Substitutions in a minibinder designed against a Chloroflexota cyclase

The target was a cyclase from Chloroflexota, possibly a single domain of it.

Target sequence: MEAGTMAHQFVPHTVDDYDRWRAAYDDHLPTRQEYGLKELGVHRGADNSNDITIVFEAESLERVMAFAESSDLKEAMIAAGVQGMPDIWFTD

Starting binder sequence: DDDDEDEAEDERTIAELEAMRRSREPVKAVLRSAARHLYRRARQGDPRYRRYVRRGMTVIMLVAWGEPDEAHAELAELIAELRRRANQ

In silico complex, binder last:
Amino acid sequence: MEAGTMAHQFVPHTVDDYDRWRAAYDDHLPTRQEYGLKELGVHRGADNSNDITIVFEAESLERVMAFAESSDLKEAMIAAGVQGMPDIWFTD
Amino acid sequence: DDDDEDEAEDERTIAELEAMRRSREPVKAVLRSAARHLYRRARQGDPRYRRYVRRGMTVIMLVAWGEPDEAHAELAELIAELRRRANQ
């Protein structure tokens, strides 16, 4: 079991259109809160402003895994115009 | 000791992943258990385990997204990396 220590989760992904993505992302806030994810930042790539990296403070690995497995995440990413599979990785 | 327990858990994790791959039936509990162990090892500071967790999360998402062929390929790569590490 994870010790309950907060972790930083990075979610880089590419989107079709930032404004479409942003509206869908903002609408998804209640769902992210249910999974214990707190936004620390949304960063647009310097070389491609549609390369988005979200930084979350994650309540636990268990909550992140539950979210990653959820149809809620997949549906939200499709609606937001996210290209392909996002990458997910962690730091302390 | 902690190192002995960690190596034993690595071997159990690999064996469970191999069995899941052979059966071709993804098992969420096995994937979650593997990710949990690999994450714990990554937090101990070994950077190789950060890559293993990342790949494990990719497998989890590919299964959930209904991409079983890609999930099996990613799982095979994860197992191969873990086996190479175990031989070191």
């Amino acid at each position: 079991m994870e010790a309950g220590t907060m972790a930083h989760q990075f979610v880089p992904h590419t989107v079709d259109d930032y404004d479409r993505w942003r509206a869908a992302y903002d609408d998804h806030l209640p769902t992210r809160q249910e999974y214990g994810l707190k936004e620390l930042g949304v960063h647009r790539g310097a070389d491609n402003s549609n390369d988005i990296t979200i930084v979350f403070e994650a309540e636990s690995l268990e909550r992140v895994m539950a979210f990653a497995e959820s149809s809620d995440l997949k549906e939200a990413m499709i609606a937001a115009g996210v290209q392909g599979m996002p990458d997910i990785w962690f730091t302390d | 000791d902690d190192d002995d327990e960690d190596e034993a858990e690595d071997e159990r994790t690999i064996a469970e992943l191999e069995a899941m791959r052979r059966s071709r039936e993804p098992v969420k509990a096995v994937l979650r258990s593997a990710a949990r162990h690999l994450y714990r090892r990554a937090r101990q500071g070994d950077p190789r385990y950060r890559r293993y967790v990342r790949r494990g999360m990719t497998v989890i998402m590919l299964v959930a997204w209904g991409e079983p062929d890609e999930a099996h390929a990613e799982l095979a790569e994860l197992i191969a990396e873990l086996r190479r590490r175990a031989n070191q």

All structures were computed rather than measured, and every binding effect is a prediction drawn from them.

In round 1, putting isoleucine 60 to valine into helix 3 of the binder lowered predicted affinity. Ile60 had rested against target Met65 and Glu69, whereas the shorter valine reached only Glu69, suggesting a loss of useful hydrophobic contact. The starting design remained the running best.

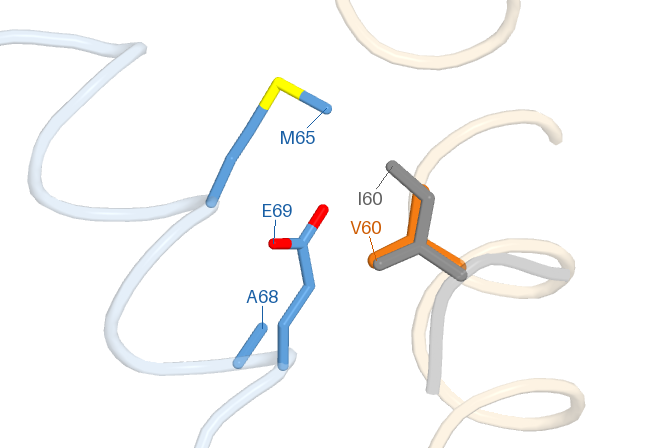
Isoleucine 60 to valine, with the old side chain gray, the new one orange, and target Met65, Ala68 and Glu69 blue. These views use one predicted model apiece and draw its polar contacts as dashes; the text follows the consensus of the predictions, so the two can differ.

In round 2, the substitutions arginine 36 to alanine in helix 2 and leucine 62 to proline in helix 3 sharply reduced predicted affinity. Arg36 had formed a salt bridge with target Glu62, and Leu62 had touched target Met85. The variant could not be placed reliably; the missing charge, a proline-distorted helix or both may have been responsible.

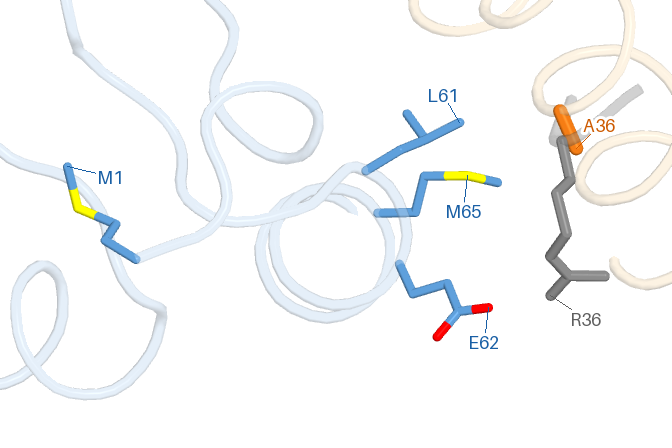
Arginine 36 to alanine, with target Leu61, Glu62 and Met65.

In round 3, tryptophan 65 to methionine in helix 3 made for a worse predicted binder. Trp65 had spread across target Lys74, Met77, Met85 and Pro86, and its backbone had hydrogen-bonded to Lys74. The broad ring may have helped seat this design, but the variant's position was too uncertain to interpret.

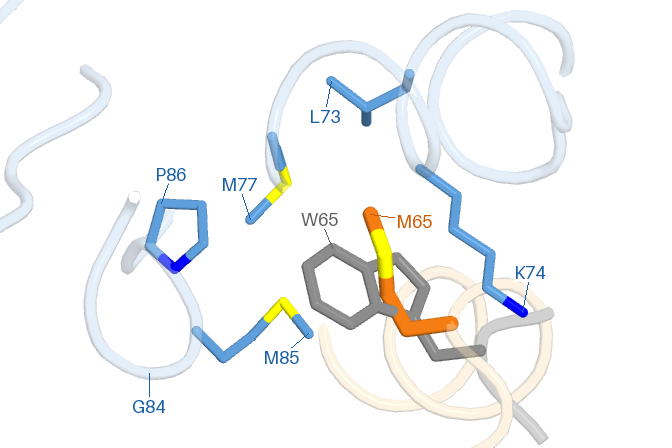
Tryptophan 65 to methionine, with target Lys74, Met77, Met85 and Pro86.

In round 4, alanine 35 to isoleucine in helix 2 appeared to leave the modelled binder better at binding. Alanine had only grazed target Leu61 and Met65; isoleucine settled against both, probably filling a hydrophobic gap. Binder Ile60 also gained contact with target Ala68. This variant became the running best.

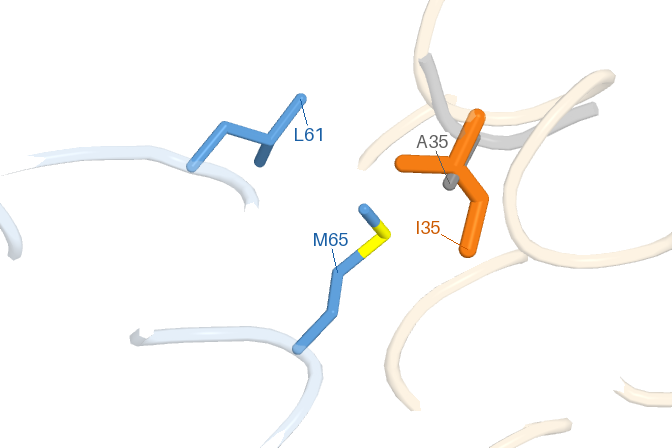
Alanine 35 to isoleucine, with target Leu61 and Met65.

In round 5, with arginine 50 to aspartate introduced in helix 3, predicted affinity held about steady. A salt bridge to target Asp92 gave way to a faint contact with target Phe90, implying that the bridge contributed little here. The substitution was not kept.

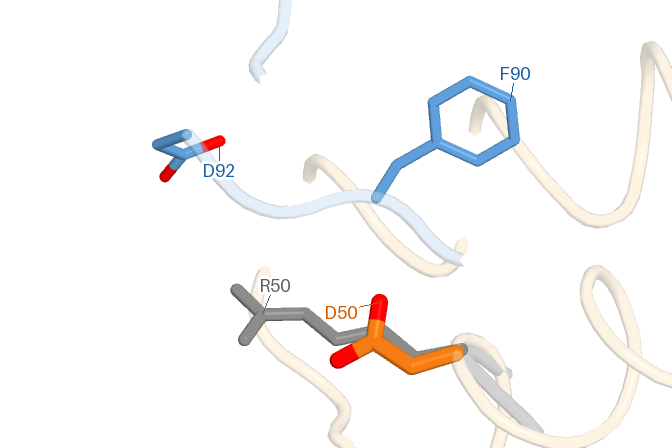
Arginine 50 to aspartate, with target Phe90 and Asp92.

Given arginine 54 to proline in helix 3, the round 6 variant was expected to fall short of the running best in binding. Proline still touched target Trp89 and added Ile88, but the salt bridge to target Asp87 disappeared. Lacking an amide hydrogen, proline may also have weakened the helix.

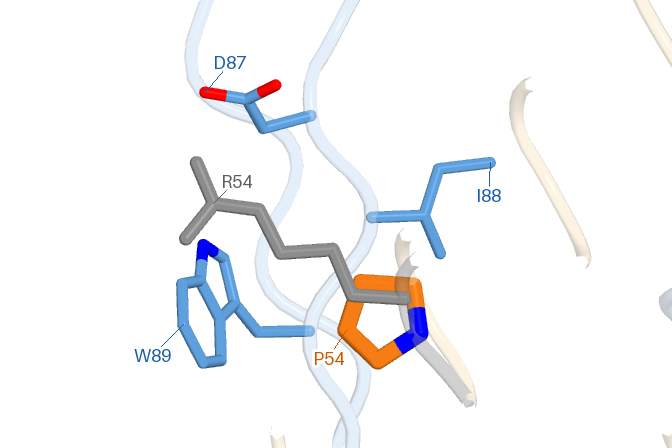
Arginine 54 to proline, with target Asp87, Ile88 and Trp89.

In round 7, when arginine 50 to glutamate and methionine 61 to glutamine were put into helix 3, predicted affinity fell steeply. Position 50 lost its bridge to target Asp92. Gln61 hydrogen-bonded to the target's Pro86 backbone but lost Leu73, and sat among nonpolar target Ala68, Met85 and Ile88. Burying an amide there was plausibly costly, although neither substitution was tested alone.

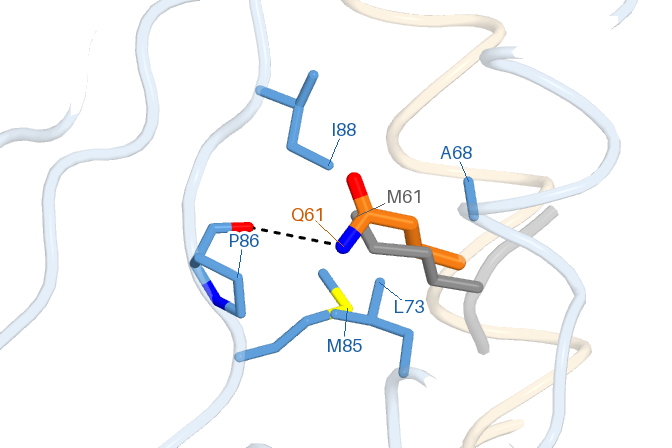
Methionine 61 to glutamine, with target Ala68, Leu73, Met85, Pro86 and Ile88.

In round 8, arginine 32 to lysine in helix 2 and methionine 57 to tryptophan in helix 3 greatly reduced predicted affinity. Lys32 stayed against target Met65 without arginine's salt bridge to Glu69. Trp57 added contacts with target Ala68 and Phe90, but binder Tyr39 and Val53 lost theirs with Phe90, suggesting crowding.

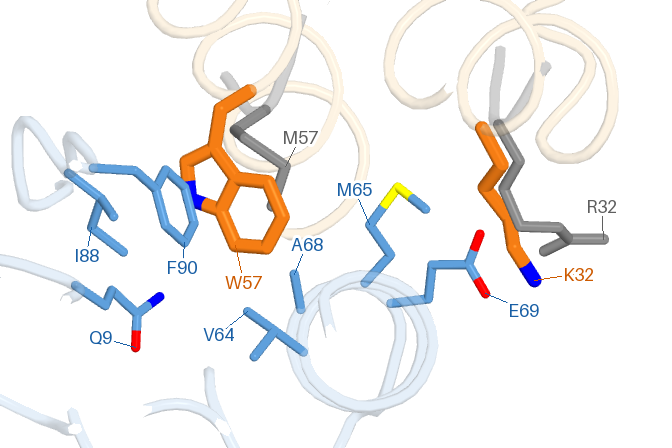
Methionine 57 to tryptophan and arginine 32 to lysine, with target Met65, Ala68, Glu69 and Phe90.

In round 9, isoleucine 60 to leucine with tryptophan 65 to methionine made for essentially unchanged predicted binding. Leu60 retained target Met65 and Glu69 but not Ala68. The new methionine retained target Lys74, Met77 and Met85, losing Pro86 and the hydrogen bond. Binder Ile35 or Leu60 may have offset the penalty seen in round 3, though the contacts did not show how. Neither substitution was kept.

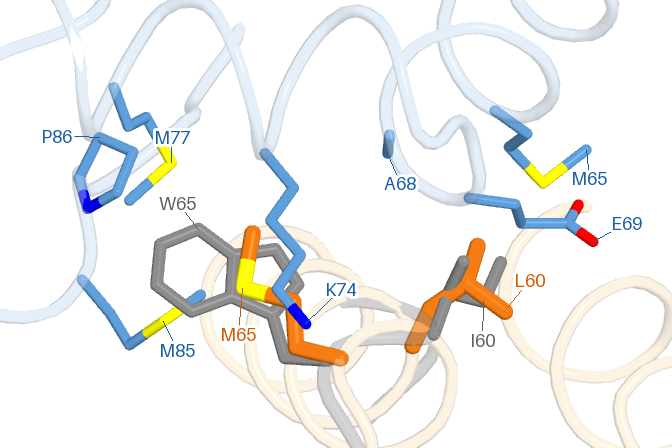
Tryptophan 65 to methionine and isoleucine 60 to leucine, with target Met65, Glu69, Lys74, Met77 and Met85.

In round 10, isoleucine 35 to alanine with leucine 62 to tyrosine appeared to leave the modelled binder worse at binding. Tyr62 touched target Met85 as leucine had, while Ala35 again scarcely reached target Leu61 and Met65. This was consistent with undoing round 4, although tyrosine may have contributed.

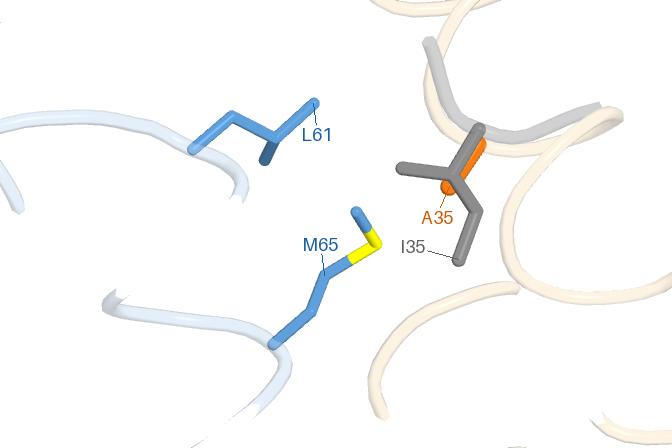
Isoleucine 35 to alanine, with target Leu61 and Met65.

In round 11, with methionine 57 to tryptophan introduced alone, predicted affinity fell. Met57 had fitted against target Val64, Met65 and Ile88. Tryptophan traded Ile88 for target Leu61, Ala68 and Phe90, while binder Ile35 lost Leu61 and binder Tyr39 and Val53 again lost Phe90. The rigid ring seemed to gain its contacts at its neighbors' expense.

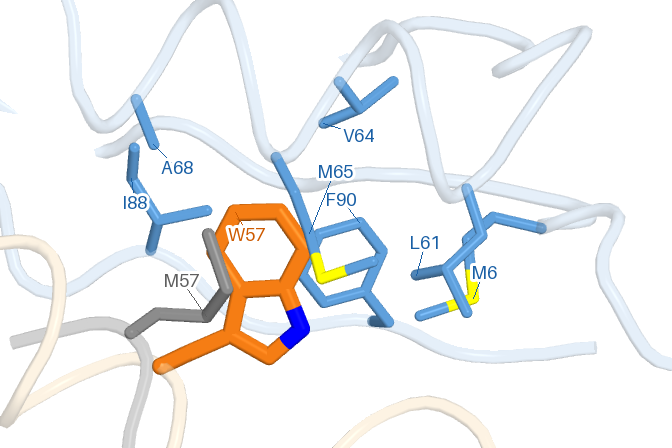
Methionine 57 to tryptophan, with target Leu61, Val64, Met65, Ile88 and Phe90.

Given leucine 62 to isoleucine, the round 12 variant was expected to roughly equal the running best in binding. Both isomers lay against target Met85, which apparently accepted either hydrophobic shape, although binder Trp65 lost contact with target Pro86. Leucine was retained.

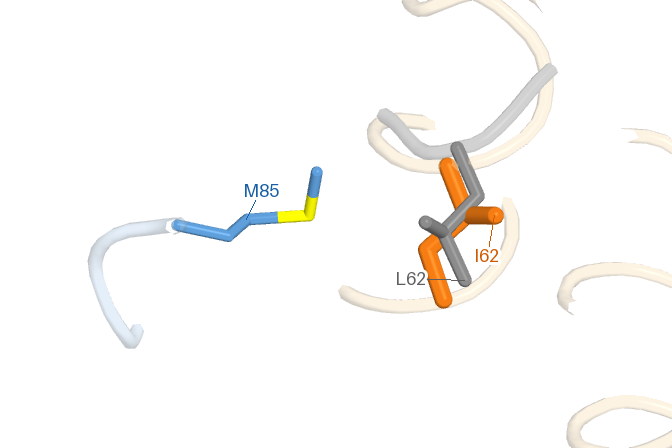
Leucine 62 to isoleucine, with target Met85.

In round 13, putting valine 53 to glycine and alanine 64 to glycine into helix 3 raised predicted affinity. Position 53 gave up target Phe90, and position 64 now only brushed target Glu69. Elsewhere, binder Lys28 gained a salt bridge to Glu69, and binder Arg50 hydrogen-bonded to target Thr91 and the Phe90 backbone. Removing side chains may have let the helices settle differently, but neither glycine could be credited separately. This variant became the running best.

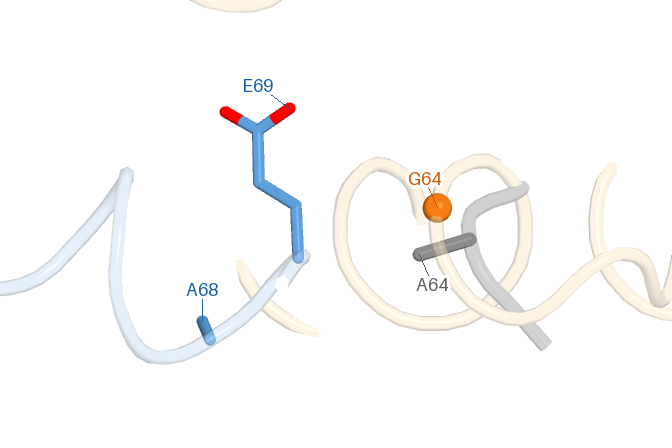
Alanine 64 to glycine, with target Ala68 and Glu69.

In round 14, arginine 43 to glutamine in helix 2, combined with methionine 61 to glutamine, reduced predicted affinity. Neutral Gln43 touched target Asp92 but could not replace arginine's salt bridge. Gln61 kept target Ala68 and Met85 while losing Pro86 and Ile88. Either the lost charge or the poorer hydrophobic fit could have accounted for the decline.

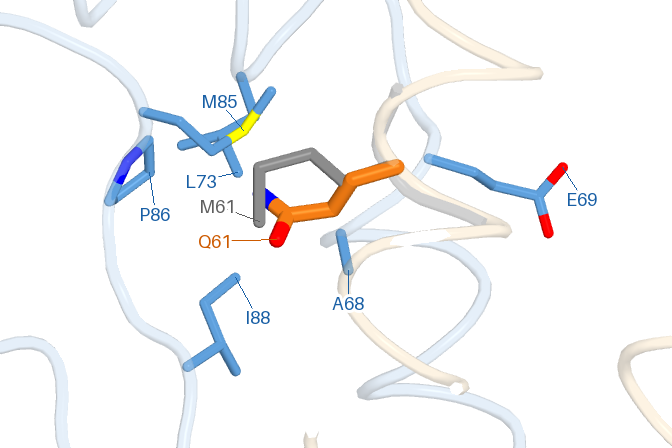
Methionine 61 to glutamine, with target Ala68, Met85, Pro86 and Ile88.

In round 15, arginine 36 to leucine with isoleucine 60 to valine made for a much worse predicted binder. Leu36 lay against target Leu61 and Glu62 without the former salt bridge, while Val60 still touched target Glu69. Binder Lys28, Ile35 and Arg50 lost interactions with target Glu69, Leu61 and Thr91, respectively. Leaving Glu62 unpaired probably mattered, but valine had also been unfavorable alone.

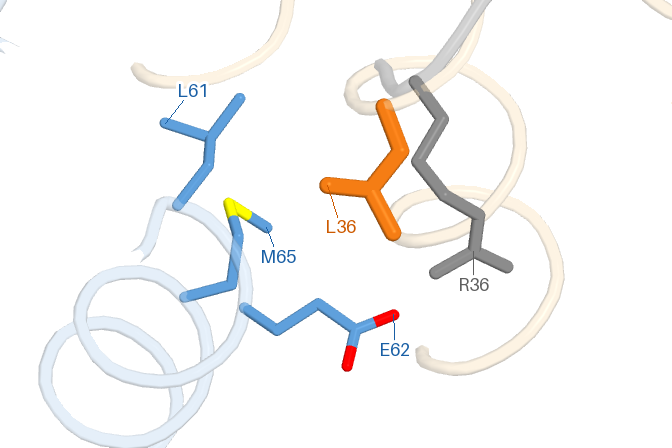
Arginine 36 to leucine, with target Leu61, Glu62 and Met65.

In round 16, arginine 32 to leucine with glycine 64 to glutamine appeared to leave the modelled binder far worse at binding. Arg32 had contacted target Met65 and paired with target Glu69, beside which Gly64 sat. No dependable arrangement emerged for the variant, so lost charge and added bulk near Glu69 remained only possible explanations.

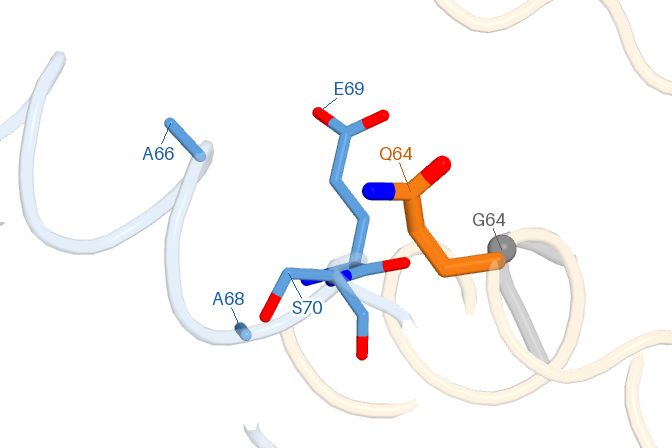
Glycine 64 to glutamine, overlaid on the earlier design's pose, with target Ala66, Ala68, Glu69 and Ser70.

In round 17, with methionine 61 to tyrosine and tryptophan 65 to glycine introduced, predicted affinity fell sharply. Both original residues had covered target Met85 and Pro86, and Trp65 had hydrogen-bonded to the target backbone at Ala68 and Ser70. The binder now sat differently, with Tyr61 against target Asp92 and Gly65 making no lasting contact, suggesting that a hydrophobic anchor had been lost.

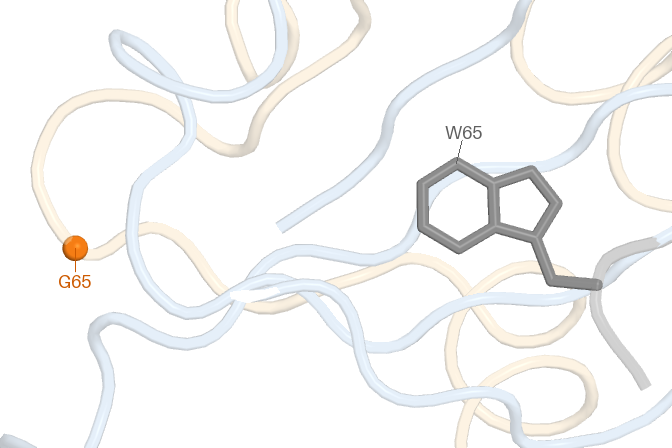
Tryptophan 65 to glycine, with the old binder overlaid on the new pose and no target residue near enough to draw.

The best design overall came from round 13. It carried alanine 35 to isoleucine, valine 53 to glycine and alanine 64 to glycine, and was predicted to bind far better than the starting design.

Final binder sequence: DDDDEDEAEDERTIAELEAMRRSREPVKAVLRSAIRHLYRRARQGDPRYRRYGRRGMTVIMLVGWGEPDEAHAELAELIAELRRRANQ

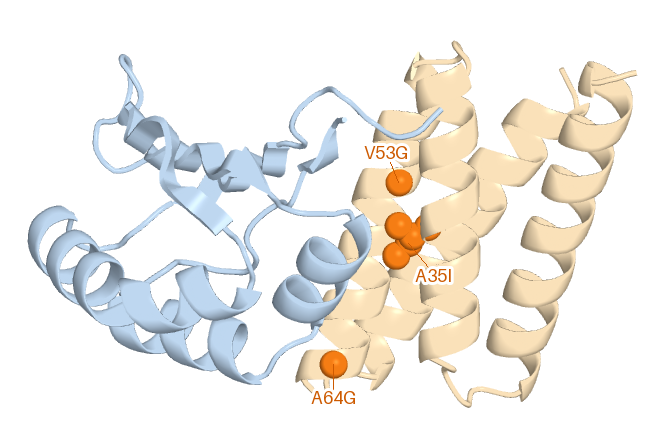
The final complex, with the target pale blue, the binder pale orange and side chains differing from the start as orange spheres.

The predictions favored a hydrophobic center sized to fit the target: binder Ile35 on Leu61 and Met65, binder Tyr39 on Leu61 and Phe90, and flexible methionines at binder positions 57 and 61 around target Ala68 and Ile88. Binder Trp65 covered target Leu73, Lys74, Met85 and Pro86, although methionine sufficed in one background. Position 60 preferred isoleucine to valine, position 62 accepted leucine or isoleucine, and glycines at 53 and 64 were favored as a pair.

Around this center, the predictions favored positive side chains facing the target's acids: binder Lys28 and Arg32 with Glu69, Arg36 with Glu62, Arg43 with Asp92 and Arg54 with Asp87. Variants that removed these arginines, put proline in helix 3, or placed tryptophan at 57 or glutamine or tyrosine at 61 were disfavored, though much of that evidence came from paired substitutions.